# A nanobody against a bacterial recombinase

Let's begin with a phenylalanine. It sits on a helix of our target, a bacterial recombinase, offering an aromatic ring among acidic neighbours.

Here is the target: MMPYEEFEKRSEEIRAENKVLLEGFEKWLLATGLKEKTIKKHVQNVDFYINDYLLYDDCTHAKDGVPLLNGFFNWFFPRKAMWSSKASTKETVASLKKFYKCLAEAGIVGAADYQFLLSEIKHEMPEWLENYSDECRW

And here is the starting nanobody: QVQLVESGGALVQPGGSLRLSCAASGFIYSIKSMRWYRQAPGKEREWVAGMLLRKGITSYEDSVKGRFTISRDDARNTVYLQMNSLKPEDTAVYYCNVGSRRQYWGQGTQVTVSS

Modelled complex:
């Protein structure tokens, strides 16, 4: 168990690292020809994953977040994101695919690791979307 | 809580074979995939192979394709890495990893390929 003061210090260090990663990601997205509004949405979605989720209980670096998508989409997102839905899940998945592609091109995440992540998303996404299947009509 | 225990690491000569095991215990029902990583001295940890547990779909880093094979024994909650045609560059500590709400790692098992 990490003491609270040590956890906060390490989290602050990772938040600073994440700010640099998000700035790089924004530039990477701009180079792909996306519009400013779309870029902002992708950055916001990744920000929530790498800062709110990966630093929720642990001090997890963004590059080490690849194995944690199932925990995010099956547990964290439905419970902690008031805007969560089938639509926002699909949007957030698209953003995370772009982010980890950016990291893979930079050599921060292995290319084959990224390809396995894509395979994982393809096969698990139907279950992630099932979290929103029992909505009552209002 | 999930606990992972790797075993099977050893010293072998080039061209030899080893089978690594990753035995999982604890609250394992939320686990959907498993990954093998390795870390050589002075290098960053690298992904080696992974398995999507429900469908048995496997994937491998290019340098190990054709030589390494993941399999599993669902009755024993164990995933294996069969390593054939071992080379000195395969020398590393091998780790299994699973992710759910948190990541879980085994302690690692040392594989040394040397004459």
């Amino acid at each position: 168990m990490m003491p609270y003061e040590e956890f906060e210090k390490r989290s602050e260090e990772i938040r600073a690292e994440n700010k640099v990663l998000l700035e790089g990601f924004e530039k990477w997205l701009l180079a792909t020809g996306l519009k400013e509004k779309t870029i902002k949405k992708h950055v916001q979605n990744v920000d929530f994953y790498i800062n709110d989720y990966l630093l929720y209980d642990d001090c997890t670096h963004a590059k080490d977040g690849v194995p944690l998508l199932n925990g995010f989409f099956n547990w964290f997102f439905p419970r902690k994101a008031m805007w969560s839905s089938k639509a926002s899940t699909k949007e957030t998945v698209a953003s995370l695919k772009k982010f980890y592609k950016c990291l893979a091109e930079a050599g921060i995440v292995g290319a084959a690791d990224y390809q396995f992540l894509l395979s994982e998303i393809k096969h698990e996404m139907p279950e992630w979307l099932e979290n929103y299947s029992d909505e009552c009509r209002w | 809580q999930v606990q992972l225990v790797e075993s099977g690491g050893a010293l072998v000569q080039p061209g030899g074979s080893l089978r690594l095991s990753c035995a999982a215990s604890g609250f394992i029902y939320s686990i959907k995939s498993m990954r093998w990583y390795r870390q050589a001295p002075g290098k960053e940890r690298e992904w080696v192979a992974g398995m999507l547990l429900r469908k048995g779909i496997t994937s491998y880093e290019d340098s190990v394709k054709g030589r390494f094979t993941i399999s599993r024994d669902d009755a024993r909650n164990t995933v294996y890495l069969q390593m054939n045609s071992l080379k000195p560059e395969d020398t590393a500590v091998y780790y299994c990893n699973v992710g759910s709400r948190r990541q879980y790692w085994g302690q690692g098992t040392q594989v040394t390929v040397s004459s």

Numbering runs sequentially along each chain, without an antibody scheme. The structures and binding effects come from computer prediction, so treat them as plausible guesses that no experiment has checked.

That phenylalanine is the target's F116, with E120 and H123 further along the helix and P67 in a nearby loop. Each round makes substitutions in the nanobody and is compared with the baseline, the best design so far.

## M51S and L52S

Together, these CDR2 substitutions are predicted to diminish binding sharply. M51 only grazes the target's F116, but L52 lies against F116, E120 and H123. The variant has no reliable placement, perhaps because serine offers so little nonpolar surface. We keep the starting design.

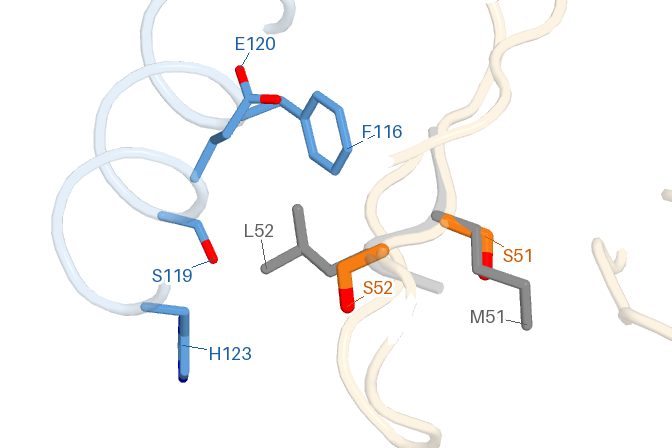
L52S and M51S laid onto the earlier pose near target F116, E120 and H123, with old side chains gray, new ones orange and target residues blue. Here and below, any dashes link polar atoms that lie close in one sampled model; the text follows the consensus of the predictions, so the two can differ.

## S100T

This CDR3 substitution is predicted to boost binding, and it becomes our baseline. Serine's backbone hydrogen-bonds to the target's Y53 and G71; threonine keeps only the G71 bond. The contacts don't explain the gain, though a branched side chain might steady the loop.

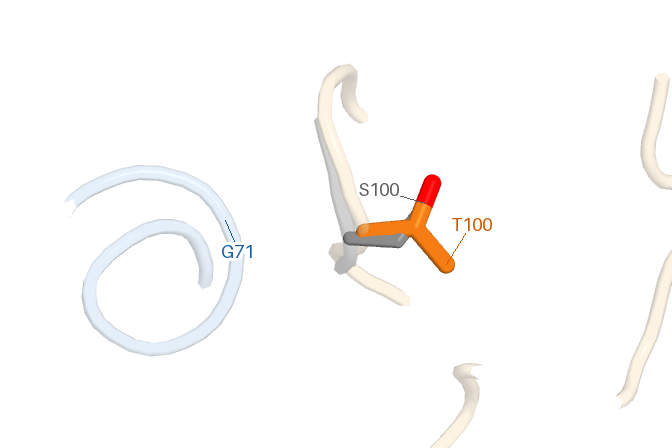
S100T beside target G71.

## G99E and Q103I

This CDR3 pair is predicted to diminish binding greatly, so the baseline stays. G99 brushes the target's P67 and L68, while Q103 rests on both and hydrogen-bonds to the backbone of D64. The variant cannot be placed with confidence. Glutamate may crowd the loop, and isoloucine's side chain cannot make that hydrogen bond.

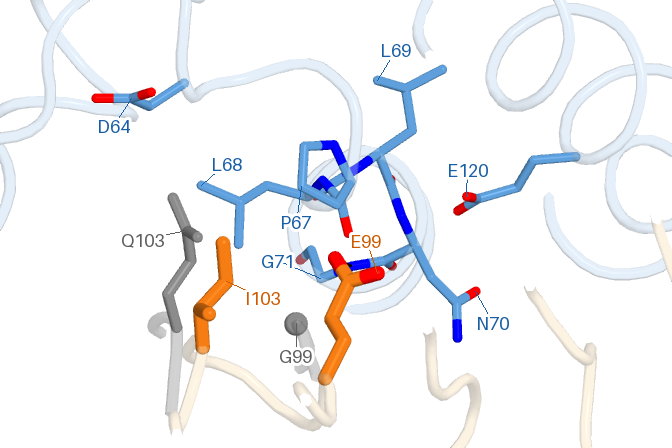
G99E and Q103I near target D64, P67 and L68.

## T100P and R102A

Again in CDR3, these substitutions are predicted to diminish binding severely, and we drop them. T100 shares a backbone hydrogen bond with the target's G71, and R102 forms a salt bridge with its D58. Proline lacks a backbone NH and alanine lacks a charge; either might explain why no convincing complex emerges.

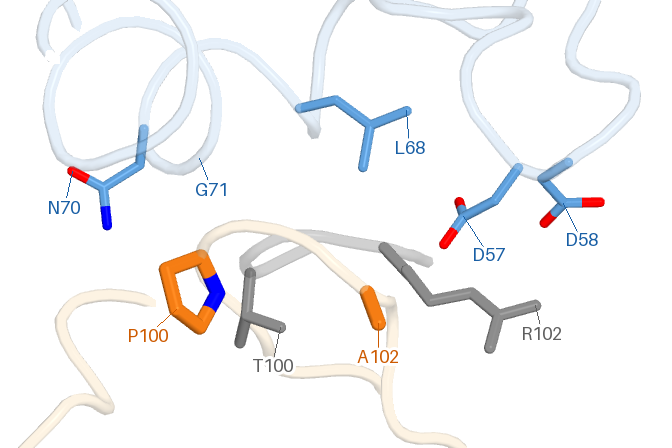
T100P and R102A near target D58 and G71.

## K32R and L52Y

Changing CDR1 and CDR2 this way is predicted to diminish binding steeply, leaving the baseline in place. K32 touches the target's N70 and E124 and pairs with E127, while L52 nestles among F116, S119, E120 and H123. The variant's position is uncertain. Arginine preserves the charge, so I suspect tyrosine's bulk, but the pair can't settle that.

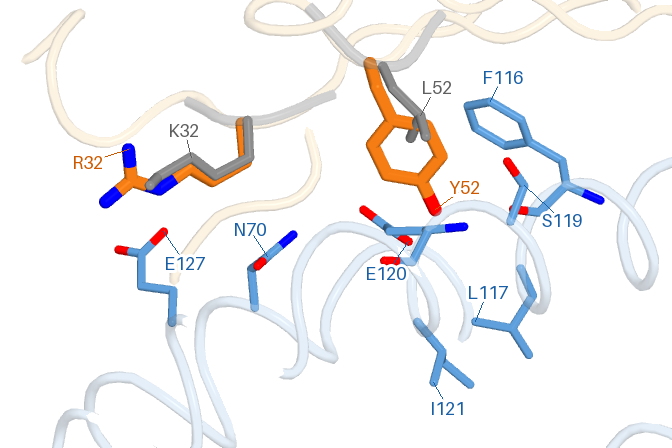
L52Y and K32R laid onto the earlier pose near target N70, F116, E120 and E127.

## K32V and N97F

These substitutions, in CDR1 and CDR3, are predicted to boost binding, and both go forward. V32 gives up the salt bridge to the target's E127 but still touches N70 and E124. Where asparagine hardly reaches the target's P67, F97 rests against it, and aromatic rings often suit proline.

Elsewhere, the binder's R54 gains a salt bridge to E124, while T100 and Q103 lose their hydrogen bonds. Nonpolar contact may outweigh those losses, though neither substitution can claim the credit alone.

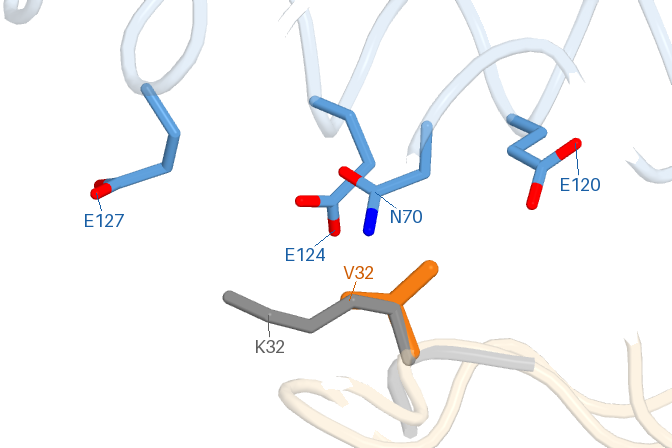
K32V near target N70, E124 and E127.

## R101K and R102F

Replacing both CDR3 arginines is predicted to diminish binding heavily, so the baseline holds. R101 lies against the target's Y53, G71 and W75 and pairs with D57; R102 pairs with D58. No dependable arrangement is found for the variant. Lysine lacks arginine's flat head and phenylalanine is uncharged, which may suit this acidic stretch poorly.

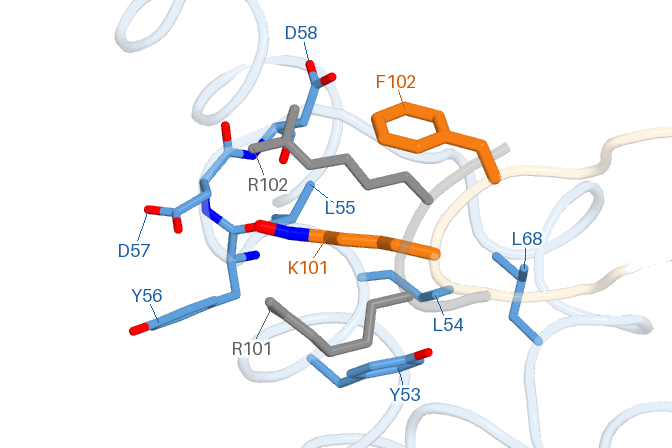
R101K and R102F near target Y53, D57 and D58.

## S30Y and I57L

With these CDR1 and CDR2 substitutions, the prediction is greatly diminished binding, and we keep neither. S30's backbone hydrogen-bonds to the target's N70, which tyrosine merely skims. Leucine likewise retains little of I57's contact with the target's H123, and the binder's R101 leaves Y53. Several small losses may be adding up.

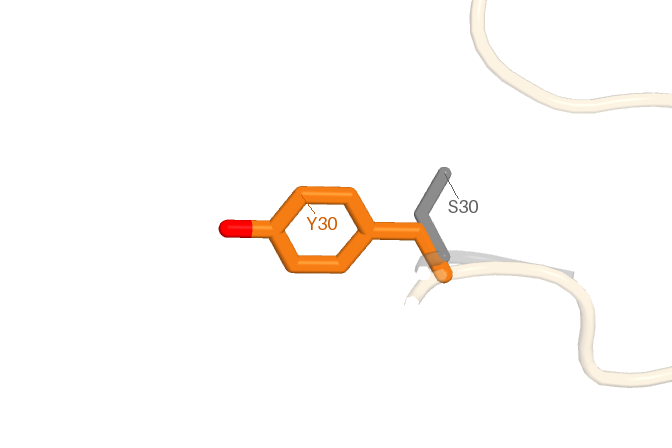
S30Y, with no target residue close enough to draw.

## R35Y and F97I

This CDR1 and CDR3 pair is predicted to diminish binding drastically and is set aside. R35 lies against the target's P67 and F116 while forming salt bridges with D113 and E120; F97 also covers P67. Tyrosine cannot supply the charge, and isoleucine has no ring, plausible reasons why the variant finds no trustworthy fit.

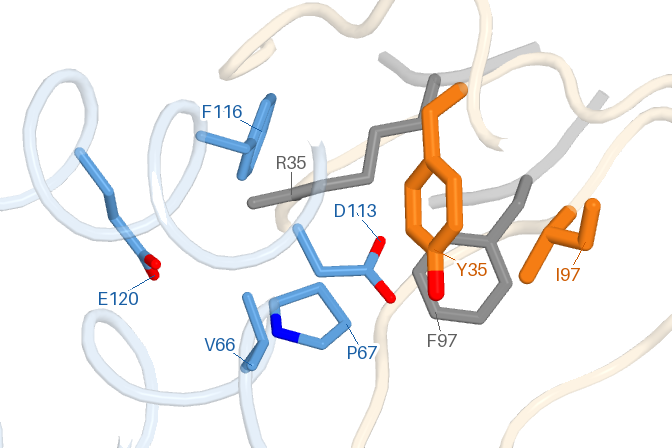
R35Y and F97I near target P67, D113, F116 and E120.

## S59V and G99S

These CDR2 and CDR3 substitutions are predicted to boost binding, giving us a new baseline. S59 touches the target's F116; valine reaches A112 as well, a sensible match for a nonpolar patch. S99, like glycine, only brushes the target's P67 and L68, now along with N70.

The binder also gains a salt bridge from E44 to the target's K63 and a hydrogen bond from Q103 to its T60, while a few other contacts fade. We can't divide the credit.

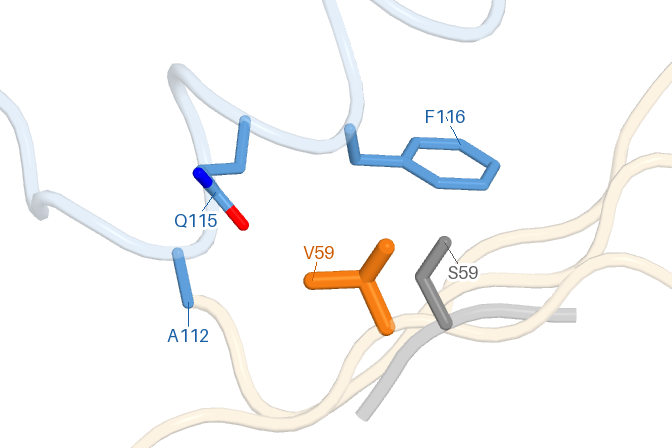
S59V near target A112, Q115 and F116.

## V59F

Alone, this CDR2 substitution is predicted to leave binding about the same, so valine stays. The ring keeps the target's F116 and trades A112 for Q115 and S119. Meanwhile the binder's W47 and L52 lose F116, although R35 and R54 gain salt bridges. The gains and losses appear to cancel.

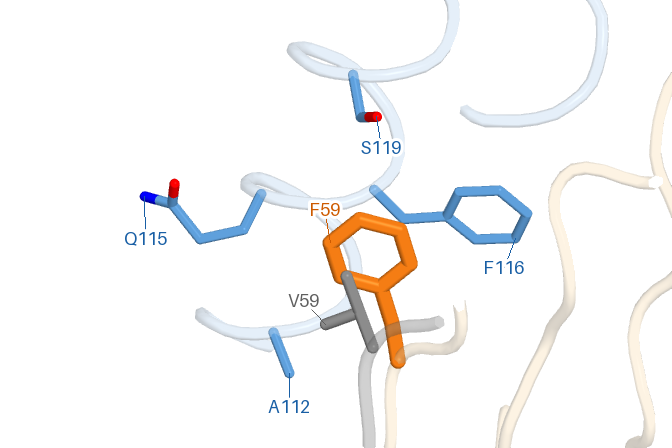
V59F near target A112, Q115, F116 and S119.

## R35N and R54D

Removing these CDR1 and CDR2 arginines is predicted to diminish binding dramatically, and the baseline stands. R54 scarcely meets the target's H123, but R35 touches P67 and F116 and pairs with E120. The variant's placement is unresolved. Asparagine is short and neutral, and aspartate brings negative charge toward an acidic helix; both could hurt.

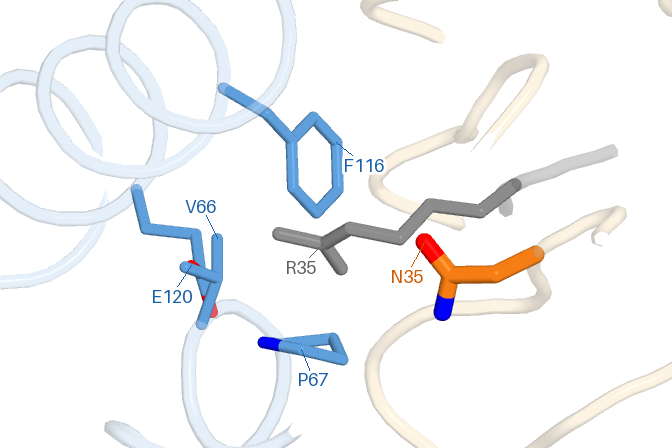
R35N near target V66, P67, F116 and E120.

## S33N and F97A

These CDR1 and CDR3 substitutions are predicted to diminish binding by a wide margin, so we discard them. Asparagine still touches the target's F116 but swaps serine's hydrogen bond to E120 for one to the P67 backbone. Alanine loses F97's contact with P67. The binder's R35 also lets go of F116 and E120, suggesting a disturbed interface core.

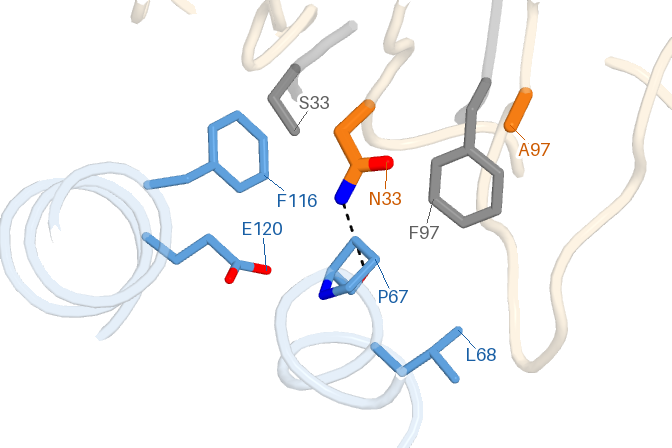
S33N and F97A near target P67, F116 and E120.

## F97W

This single CDR3 substitution is predicted to diminish binding strongly, and phenylalanine stays. Tryptophan keeps the target's P67 and adds L68, yet the binder's S33 loses both F116 and its hydrogen bond to E120, and V32 leaves E124. The larger ring seems to nudge CDR1 out of position, a cost that R35's added salt bridge to D113 doesn't offset.

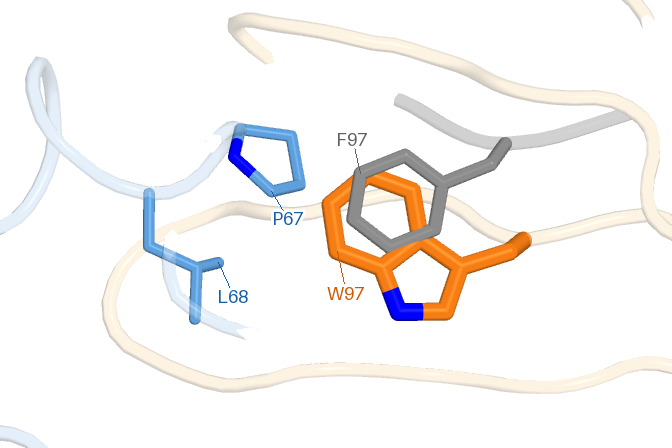
F97W beside target P67 and L68.

## G50F and L52F

Two phenylalanines in CDR2 are predicted to diminish binding profoundly, so nothing is carried forward. G50 just skims the target's F116, and L52 already fits among F116, S119, E120 and H123. The variant has no credible docking position, probably because there is too little room for both rings.

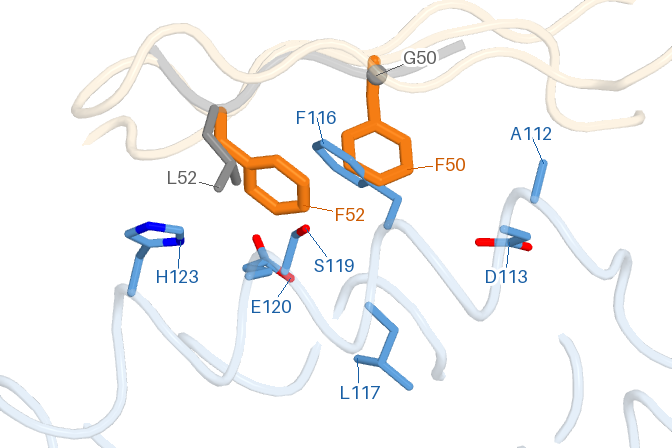
L52F and G50F laid onto the earlier pose near target F116, S119, E120 and H123.

## V32Y and G50D

This CDR1 and CDR2 pair is predicted to diminish binding substantially, and we keep the baseline. The nanobody shifts on the target. Y32 meets the target's N70, G71 and N74 in place of E124, while D50, replacing a glycine near F116, lands close to the like-charged E124. The binder's S33 loses F116 and E120, and R35 loses P67. Bulk and repulsion may both contribute.

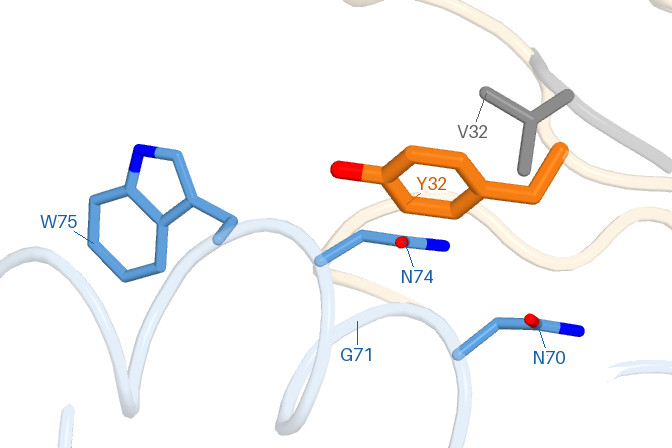
V32Y near target N70, G71 and N74, with the old binder laid onto the new pose.

## The resulting design

The best design carries K32V, S59V, N97F, G99S and S100T. It is predicted to bind far better than the start, with a confidently modelled interface.

Its sequence is: QVQLVESGGALVQPGGSLRLSCAASGFIYSIVSMRWYRQAPGKEREWVAGMLLRKGITVYEDSVKGRFTISRDDARNTVYLQMNSLKPEDTAVYYCFVSTRRQYWGQGTQVTVSS

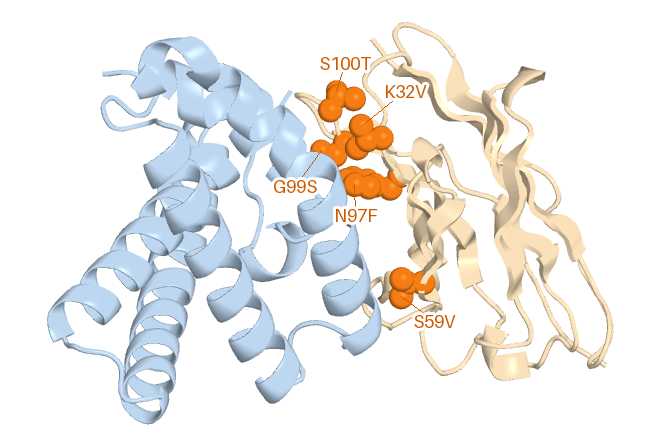
The whole complex, with the target pale blue, the binder pale orange and the side chains that differ from the start as orange spheres.

## What this target wants

The predictions favor surrounding the target's F116 with the binder's W47, L52 and V59. Leucine suits position 52, where every replacement, smaller or larger, fares badly, though always alongside another substitution. Position 59 accepts valine or phenylalanine.

They also favor keeping a small hydrogen-bonding serine at 33 and a positive arginine at 35, both directed at the target's E120. Its P67 is well matched by phenylalanine at binder position 97, where tryptophan seems too large.

Around the edge, threonine is preferred to serine at binder position 100, whose backbone meets the target's G71. The binder's V32 touches E124, E44 pairs with K63, R101 rests on W75, and Q103 hydrogen-bonds to T60.

The models argue against bulk or negative charge at binder position 50, and against stripping away the arginines that face this acidic surface, although that evidence comes from paired substitutions. Above all, they favor added contact that leaves the fit around the target's F116 and E120 intact.